# Side-chain substitutions in a minibinder against a Rhizoctonia solani reverse transcriptase

The target was a putative reverse transcriptase from a transposon X-element of Rhizoctonia solani AG-3, possibly a single domain of it: MGHVQLRQHLFRLQLVDSPTCEQCGREPESVTHFLLRCPRYEAQRTEHFSLRGADFLIPRFLLHAPAALGPLFDFIKDSGRFADLVR

The starting design was a 74-residue minibinder: DSEKKAFREFVRDVIKYIRKKASKKGKSRKRVDKFVKKFEKNEKKLAEKPENPIEAEEEFLVGLISFAAYLSKQ

In silico complex, binder last:
């Protein structure tokens, strides 16, 4: 099935041998890594988060504030990270 | 406590957002309700097991990604 999964999650499920992000090779691909740390997505992060305000660079804000929903959705779409796993 | 209440309110705002986006795209309410139930389950999981917030955040992100994919299938 075309389930969308981060590598840290896949590693926990024993579906991959390593949790390390394949986009950068630096760290486990966690939610926080994808949204705020991975250098591959810095341009998208700047456009959708940094330019909107400093609060959008706070993990708790991004995942708990209603104002973050639009930018979060747009970031996910523009990242292309899951385009091949989505029908 | 106050973190649980904030997350519950956030989930309700997510549900409103999802319904609004799907309505604009003419998507089936039946299919949208399946995504809504997933977010409601995430809230319930955190309320029952508050010591696992990272897992709830991961499931939340996965849910948003799945919904974005659904909207892309016009």
């Amino acid at each position: 099935m075309g389930h969308v999964q981060l590598r840290q999650h896949l590693f926990r499920l024993q579906l991959v041998d390593s949790p390390t992000c394949e986009q950068c090779g630096r760290e486990p691909e966690s939610v926080t890594h994808f949204l705020l740390r991975c250098p591959r997505y810095e341009a998208q992060r700047t456009e959708h988060f940094s330019l909107r305000g400093a609060d959008f660079l706070i993990p708790r804000f991004l995942l708990h504030a209603p104002a973050a929903l639009g930018p979060l959705f747009d970031f996910i779409k523009d990242s292309g990270r899951f385009a091949d796993l989505v029908r | 406590d106050s973190e649980k209440k904030a997350f519950r309110e956030f989930v309700r705002d997510v549900i409103k957002y999802i319904r609004k986006k799907a309505s604009k795209k003419g998507k089936s309410r039946k299919r949208v309700d399946k995504f809504v139930k997933k977010f409601e389950k995430n809230e319930k999981k955190l309320a029952e097991k508050p010591e696992n917030p990272i897992e709830a955040e991961e499931e939340f992100l996965v849910g948003l990604i799945s919904f974005a994919a659904y909207l892309s299938k016009q």

The site was largely helical and hydrophobic. The binder's helix 1 lay along the target's L63 to F73, while helix 3 met the target's H9, V31, L72, F73, I76 and F82. Every structure and binding outcome here was computed, not measured. Each mutant was built on and compared with the baseline, the best design up to that point.

## K to F at position 21

The binder's K21, in helix 1, rested against the target's F73. The phenylalanine mutant was predicted to bind less favorably than the baseline. It had no reliable placement on the target, so contacts could not explain why.

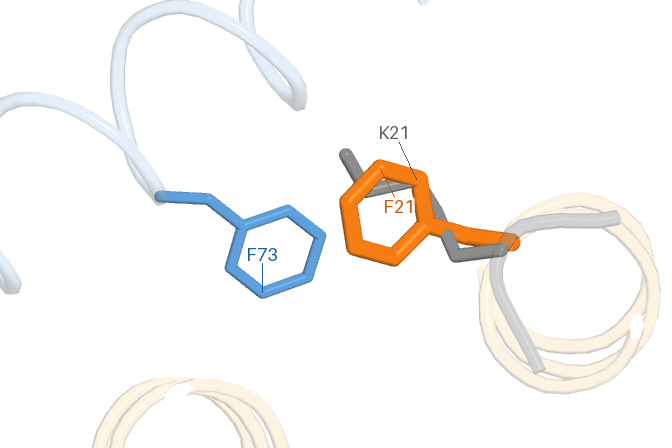
K to F at position 21 near F73, with the old side chain gray, the new one orange and target residues blue. In every panel, a dashed line is a polar contact in that particular model; a bond that most other predictions lack is treated as absent in the text.

## I to V at position 65

The binder's I65, in helix 3, touched the target's I76 and F82. With valine, predicted affinity held about steady. V65 kept both neighbors and met the target's V4, suggesting that a slightly smaller hydrophobic group could serve.

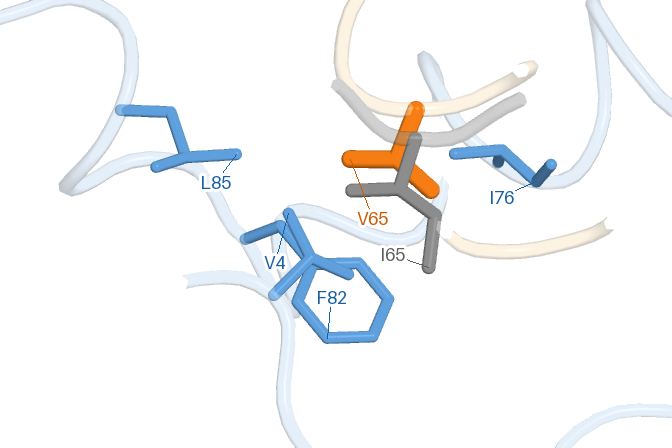
I to V at position 65, with the target's V4, I76 and F82.

## F to M at position 10

In helix 1, the binder's F10 lay against the target's L63, H64, A65 and L69. The computed verdict on methionine was little change. M10 retained only L63 and H64, so the ring's wider reach seemed dispensable.

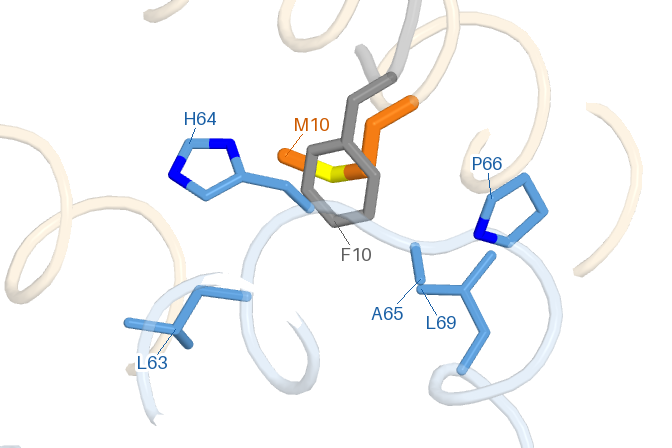
F to M at position 10, with the target's L63, H64, A65 and L69.

## F to R at position 10

Arginine put a positive charge where F10 met that same patch. This was predicted to make the binder bind no differently. R10 touched the target's L63 and H64 and hydrogen-bonded to the L63 backbone, perhaps offsetting the lost ring.

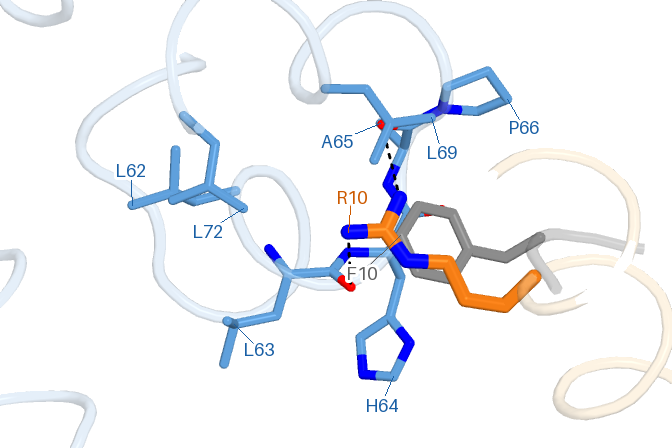
F to R at position 10, with the target's L63, H64 and L69.

## V to L at position 62

The binder's V62, in helix 3, only grazed the target's V4. Leucine brought no clear predicted gain or loss. L62 reached the target's L6 and H9, and the binder's L61 picked up the target's L35, but extra contact did not translate into an advantage.

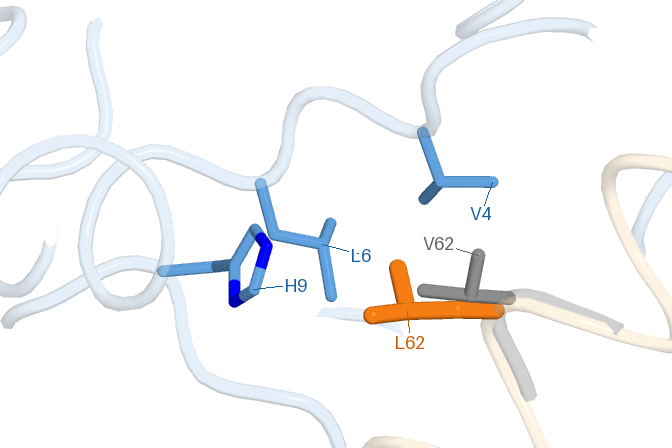
V to L at position 62, with the target's V4, L6 and H9.

## K to D at position 73

The binder's K73, at the end of helix 3, had no lasting contact with the target. In the modelled complex, the aspartate mutant was expected to bind about as favorably as the baseline. D73 merely brushed the target's V86, probably too peripheral for the charge reversal to matter.

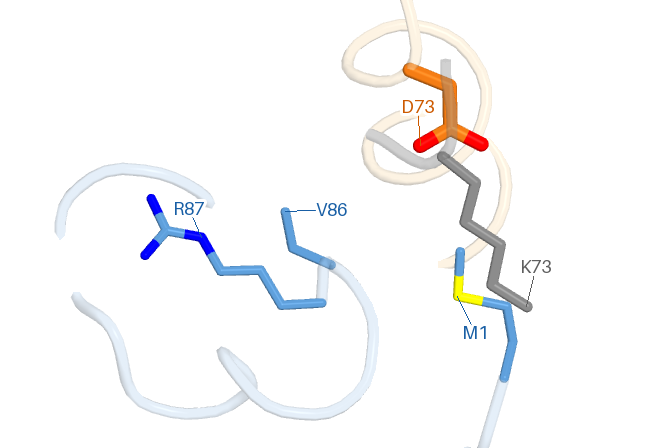
K to D at position 73, with the target's V86 and R87.

## K to S at position 73

Serine shortened and neutralized the same unengaged lysine. Modelled affinity stayed roughly level. S73 also remained clear of the target, and a new contact between the binder's A69 and the target's L85 made no evident difference.

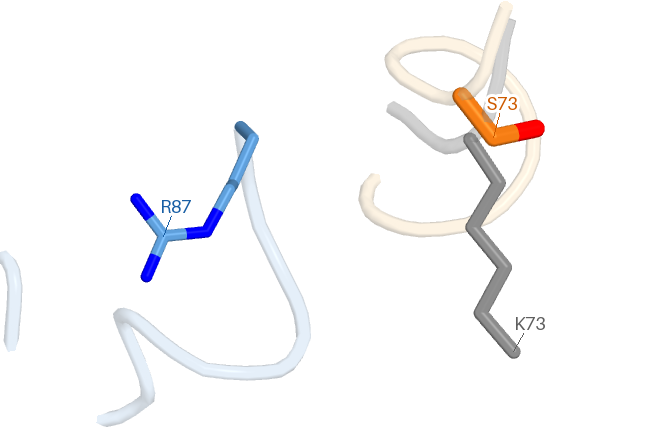
K to S at position 73, with the target's R87.

## F to M at position 60

The binder's F60, in helix 3, skimmed the target's L63. For methionine, the predicted verdict was steady. M60 made no persistent target contact, implying that the ring had contributed little.

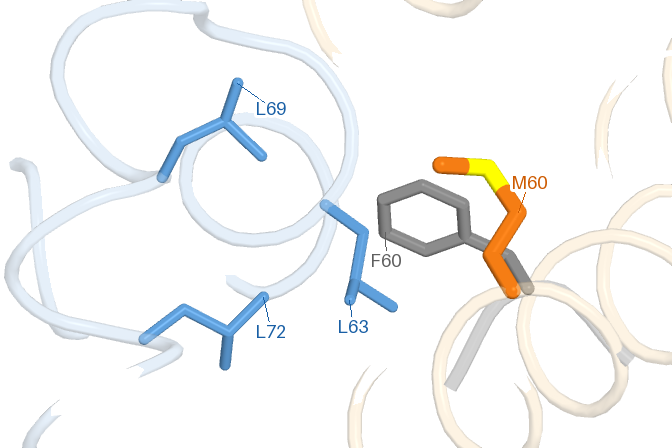
F to M at position 60, with the target's L63, L69 and L72.

## F to Y at position 10

Tyrosine added a hydroxyl to the binder's ring beside the target's L63, H64, A65 and L69. The substitution left expected binding much as it was. Y10 kept those contacts and hydrogen-bonded to the L63 backbone, a gain possibly cancelled by the cost of shedding water.

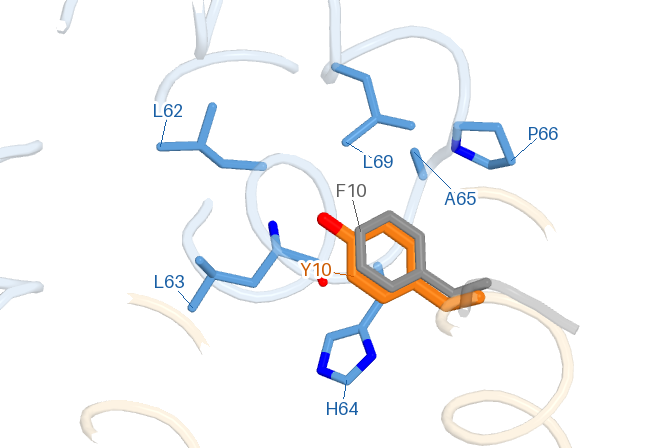
F to Y at position 10, with the target's L63, H64, A65 and L69.

## F to Q at position 10

Glutamine replaced the ring on that patch with a neutral amide. Predicted binding neither gained nor lost appreciably. Q10 touched the target's P66 instead, while the binder's D13 left P66 and its Y17 left the target's L69. The contacts did not explain this tolerance.

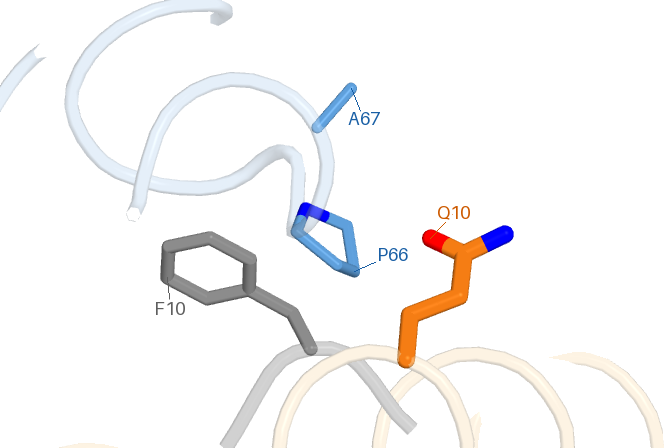
F to Q at position 10, with the target's P66 and A67 and the old binder overlaid on the new pose.

## V to T at position 14

The binder's V14, in helix 1, sat against the target's L69. The threonine mutant was predicted to bind more favorably and became the baseline. T14 still met L69, and the binder's L64 gained the target's I76. Threonine has nearly valine's shape, so it may have preserved the fit while letting the helices settle differently. No hydrogen bond to the target accounted for the gain.

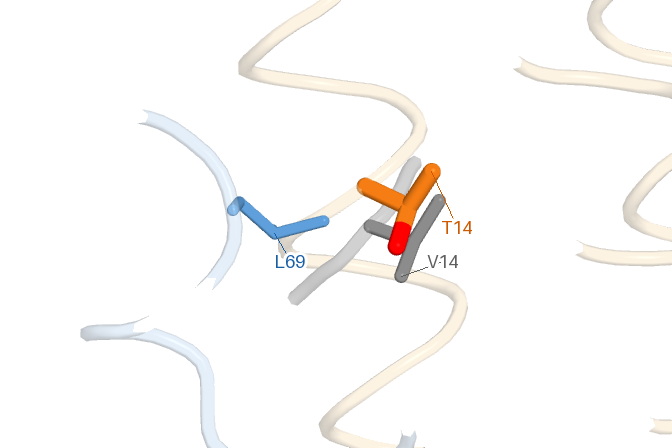
V to T at position 14, with the target's L69.

## F to E at position 10

With T14 in place, the binder's F10 still touched the target's L63, H64, A65 and L69. Under glutamate, predicted affinity fell. The binder shifted, leaving E10 at the fringe of P66 and A67. Its Y17 lost the target's G70 and F73, and its L61 lost I76. A carboxylate probably suited this patch poorly, since it cannot donate hydrogen bonds to backbone carbonyls.

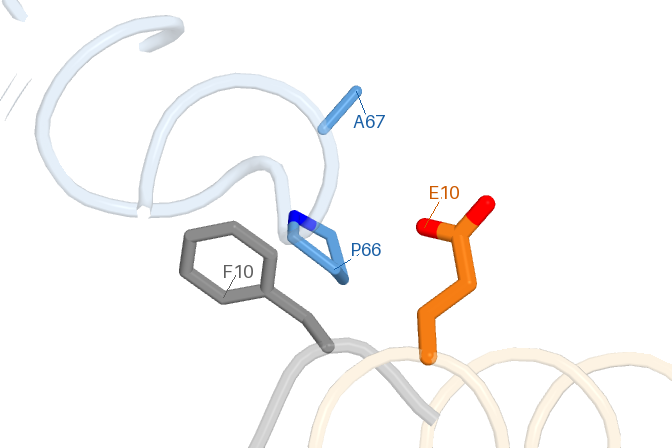
F to E at position 10, with the target's P66 and A67 and the old binder overlaid on the new pose.

## Y to K at position 17

The binder's Y17, in helix 1, covered the target's L69, G70 and F73. The computed verdict on lysine was weaker binding. K17 kept L69 and hydrogen-bonded to the P66 backbone, but gave up G70 and F73. Among other rearrangements, the binder's L61 and L64 both left the target's I76. A slender, charged chain was likely a poor replacement for the broad ring.

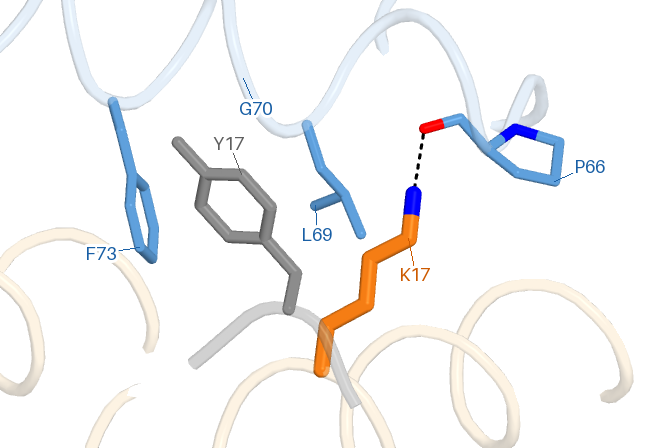
Y to K at position 17, with the target's P66, L69, G70 and F73.

## T to Y at position 14

The binder's T14 rested on the target's L69. Tyrosine was predicted to make binding far worse, and no dependable complex emerged. A space that accepted valine and threonine was plausibly too tight for a ring.

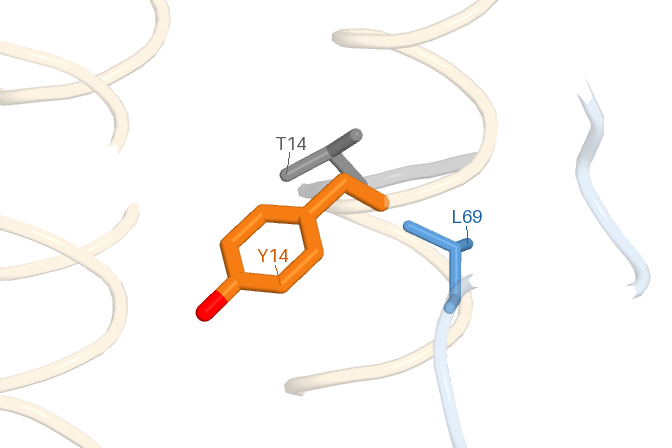
T to Y at position 14, with the target's L69.

## K to F at position 73

In this baseline, the binder's K73 lightly touched the target's V86. The phenylalanine mutant was dropped, as its predicted binding was poorer. The new ring met the target's A83 and V86, and further contacts formed elsewhere, but the binder's L61 lost the target's F34 and I76. Grip at the edge may have come at the center's expense.

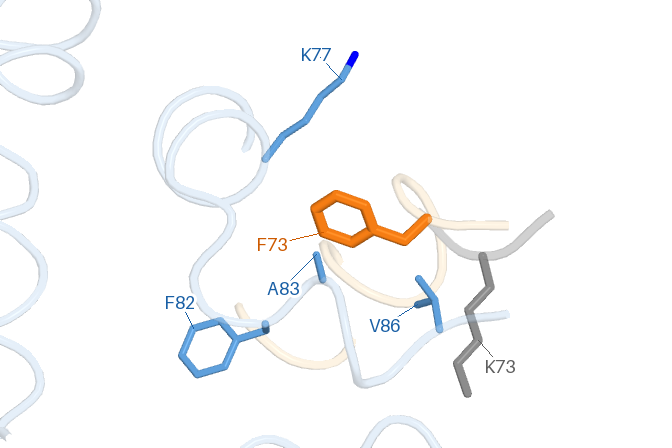
K to F at position 73, with the target's A83 and V86 and the old binder overlaid on the new pose.

## E to K at position 58

The binder's E58, in helix 3, hydrogen-bonded to the target's H9, formed a salt bridge with R12 and touched V31. The lysine mutant was predicted to bind far less favorably than the baseline. It found no trustworthy pose, probably because attraction to R12 had become repulsion.

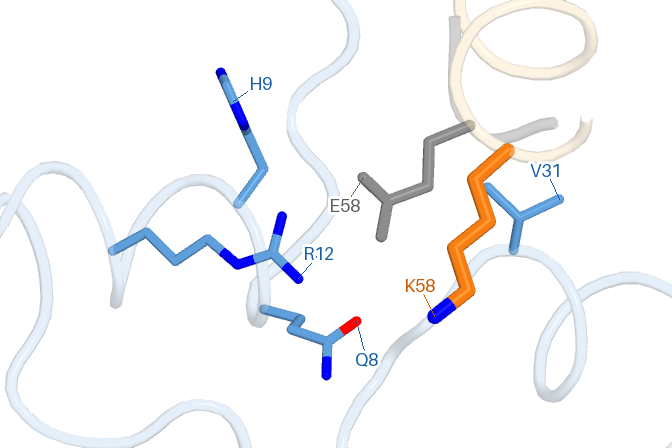
E to K at position 58, with the target's H9, R12 and V31.

## F to Y at position 10, alongside T14

Tyrosine again replaced F10 against the target's L63, H64, A65 and L69, now on the threonine baseline. Predicted affinity went down. Y10 again bonded to the L63 backbone but traded L69 for P66. The binder's L61 lost the target's F34, and its L64 lost I76, hinting that the longer side chain disturbed the fit that came with T14. A substitution tolerated in one background can be costly in another.

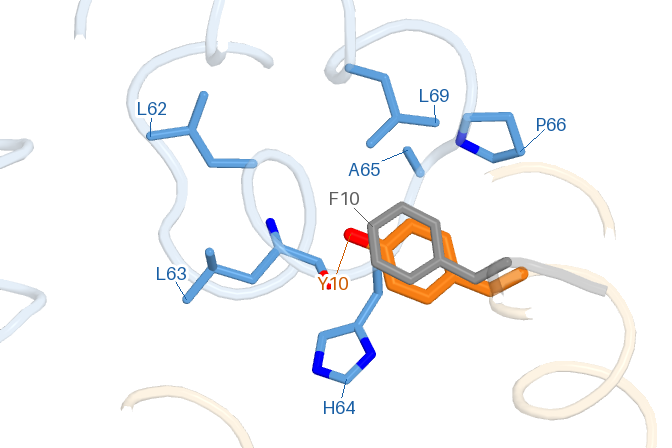
F to Y at position 10, with the target's L63, H64, P66 and L69.

## F to H at position 10

Histidine offered a smaller, polar ring where F10 met the target's L63, H64, A65 and L69. The predicted verdict was improved binding, and this mutant became the baseline. H10 touched L63 and H64 and hydrogen-bonded to the backbone of both. The binder's F7 and E57 also reached H64, and E57 formed a salt bridge with the target's R60. Arginine and tyrosine had bonded to the backbone without benefit, so histidine's compactness may have mattered too.

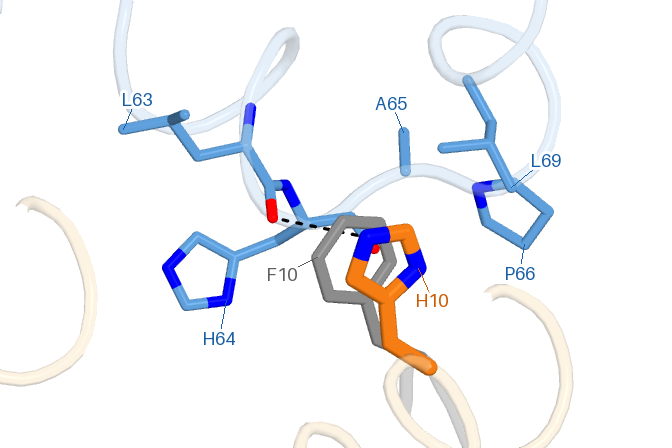
F to H at position 10, with the target's L63, H64 and L69.

## I to M at position 65

The binder's I65 now sat among the target's V4, F34, I76 and F82. Methionine was predicted to make the binder bind far better, and it was carried forward. M65 kept F34, I76 and F82 and exchanged V4 for L6 and R81. Its long, flexible chain probably filled the pocket more fully than branched isoleucine or valine. The gain came even though the binder's E58 lost its hydrogen bond to the target's H9, Y17 left G70, and K21 neared the target's like-charged K77.

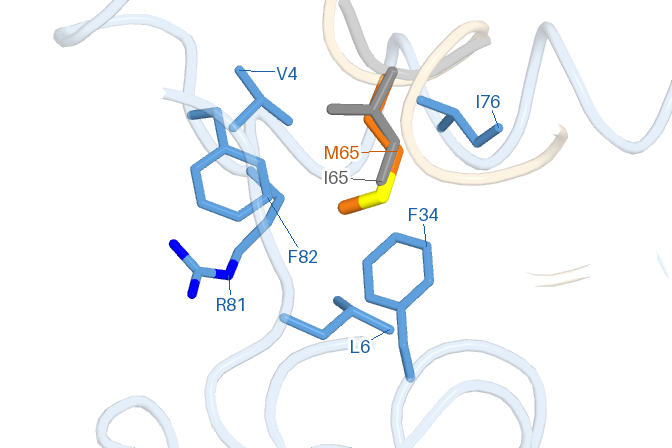
I to M at position 65, with the target's L6, F34, I76, R81 and F82.

## The resulting design

The best design combined V to T at position 14, F to H at position 10 and I to M at position 65: DSEKKAFREHVRDTIKYIRKKASKKGKSRKRVDKFVKKFEKNEKKLAEKPENPIEAEEEFLVGLMSFAAYLSKQ

Its interface was modelled with confidence, and its predicted binding was far better than the starting design's.

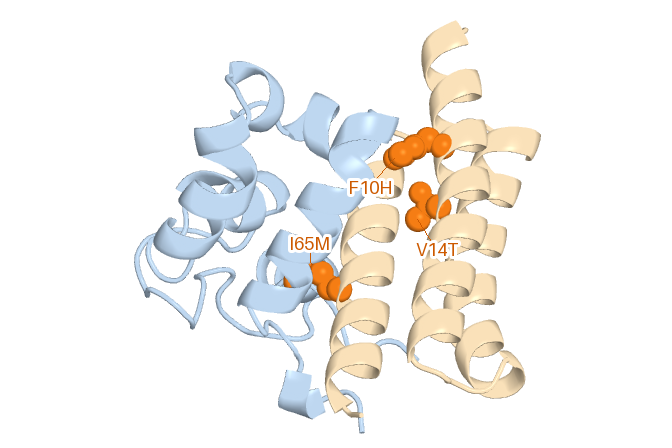
The whole final complex, with the target pale blue, the binder pale orange and the substituted side chains as orange spheres.

## What the predictions favored

On helix 3, the predictions favored a long, flexible hydrophobic residue at position 65, among the target's L6, F34, I76 and F82. The binder's L61 and L64 completed this core, and several poorer mutants loosened their hold on F34 or I76. Position 58 was best left acidic, facing the target's R12.

On helix 1, they favored a compact polar ring at position 10 beside the target's H64, a small side chain such as threonine at 14 against L69, and an aromatic residue at 17 across L69 and F73. The substitutions at positions 60 and 62 made little predicted difference.

The choices to avoid were lysine at 17 or 58, tyrosine at 14, phenylalanine at 21 or 73, and, alongside T14, glutamate or tyrosine at 10. Added contacts alone were a poor guide to predicted affinity, which seemed to depend more on keeping the hydrophobic center well seated.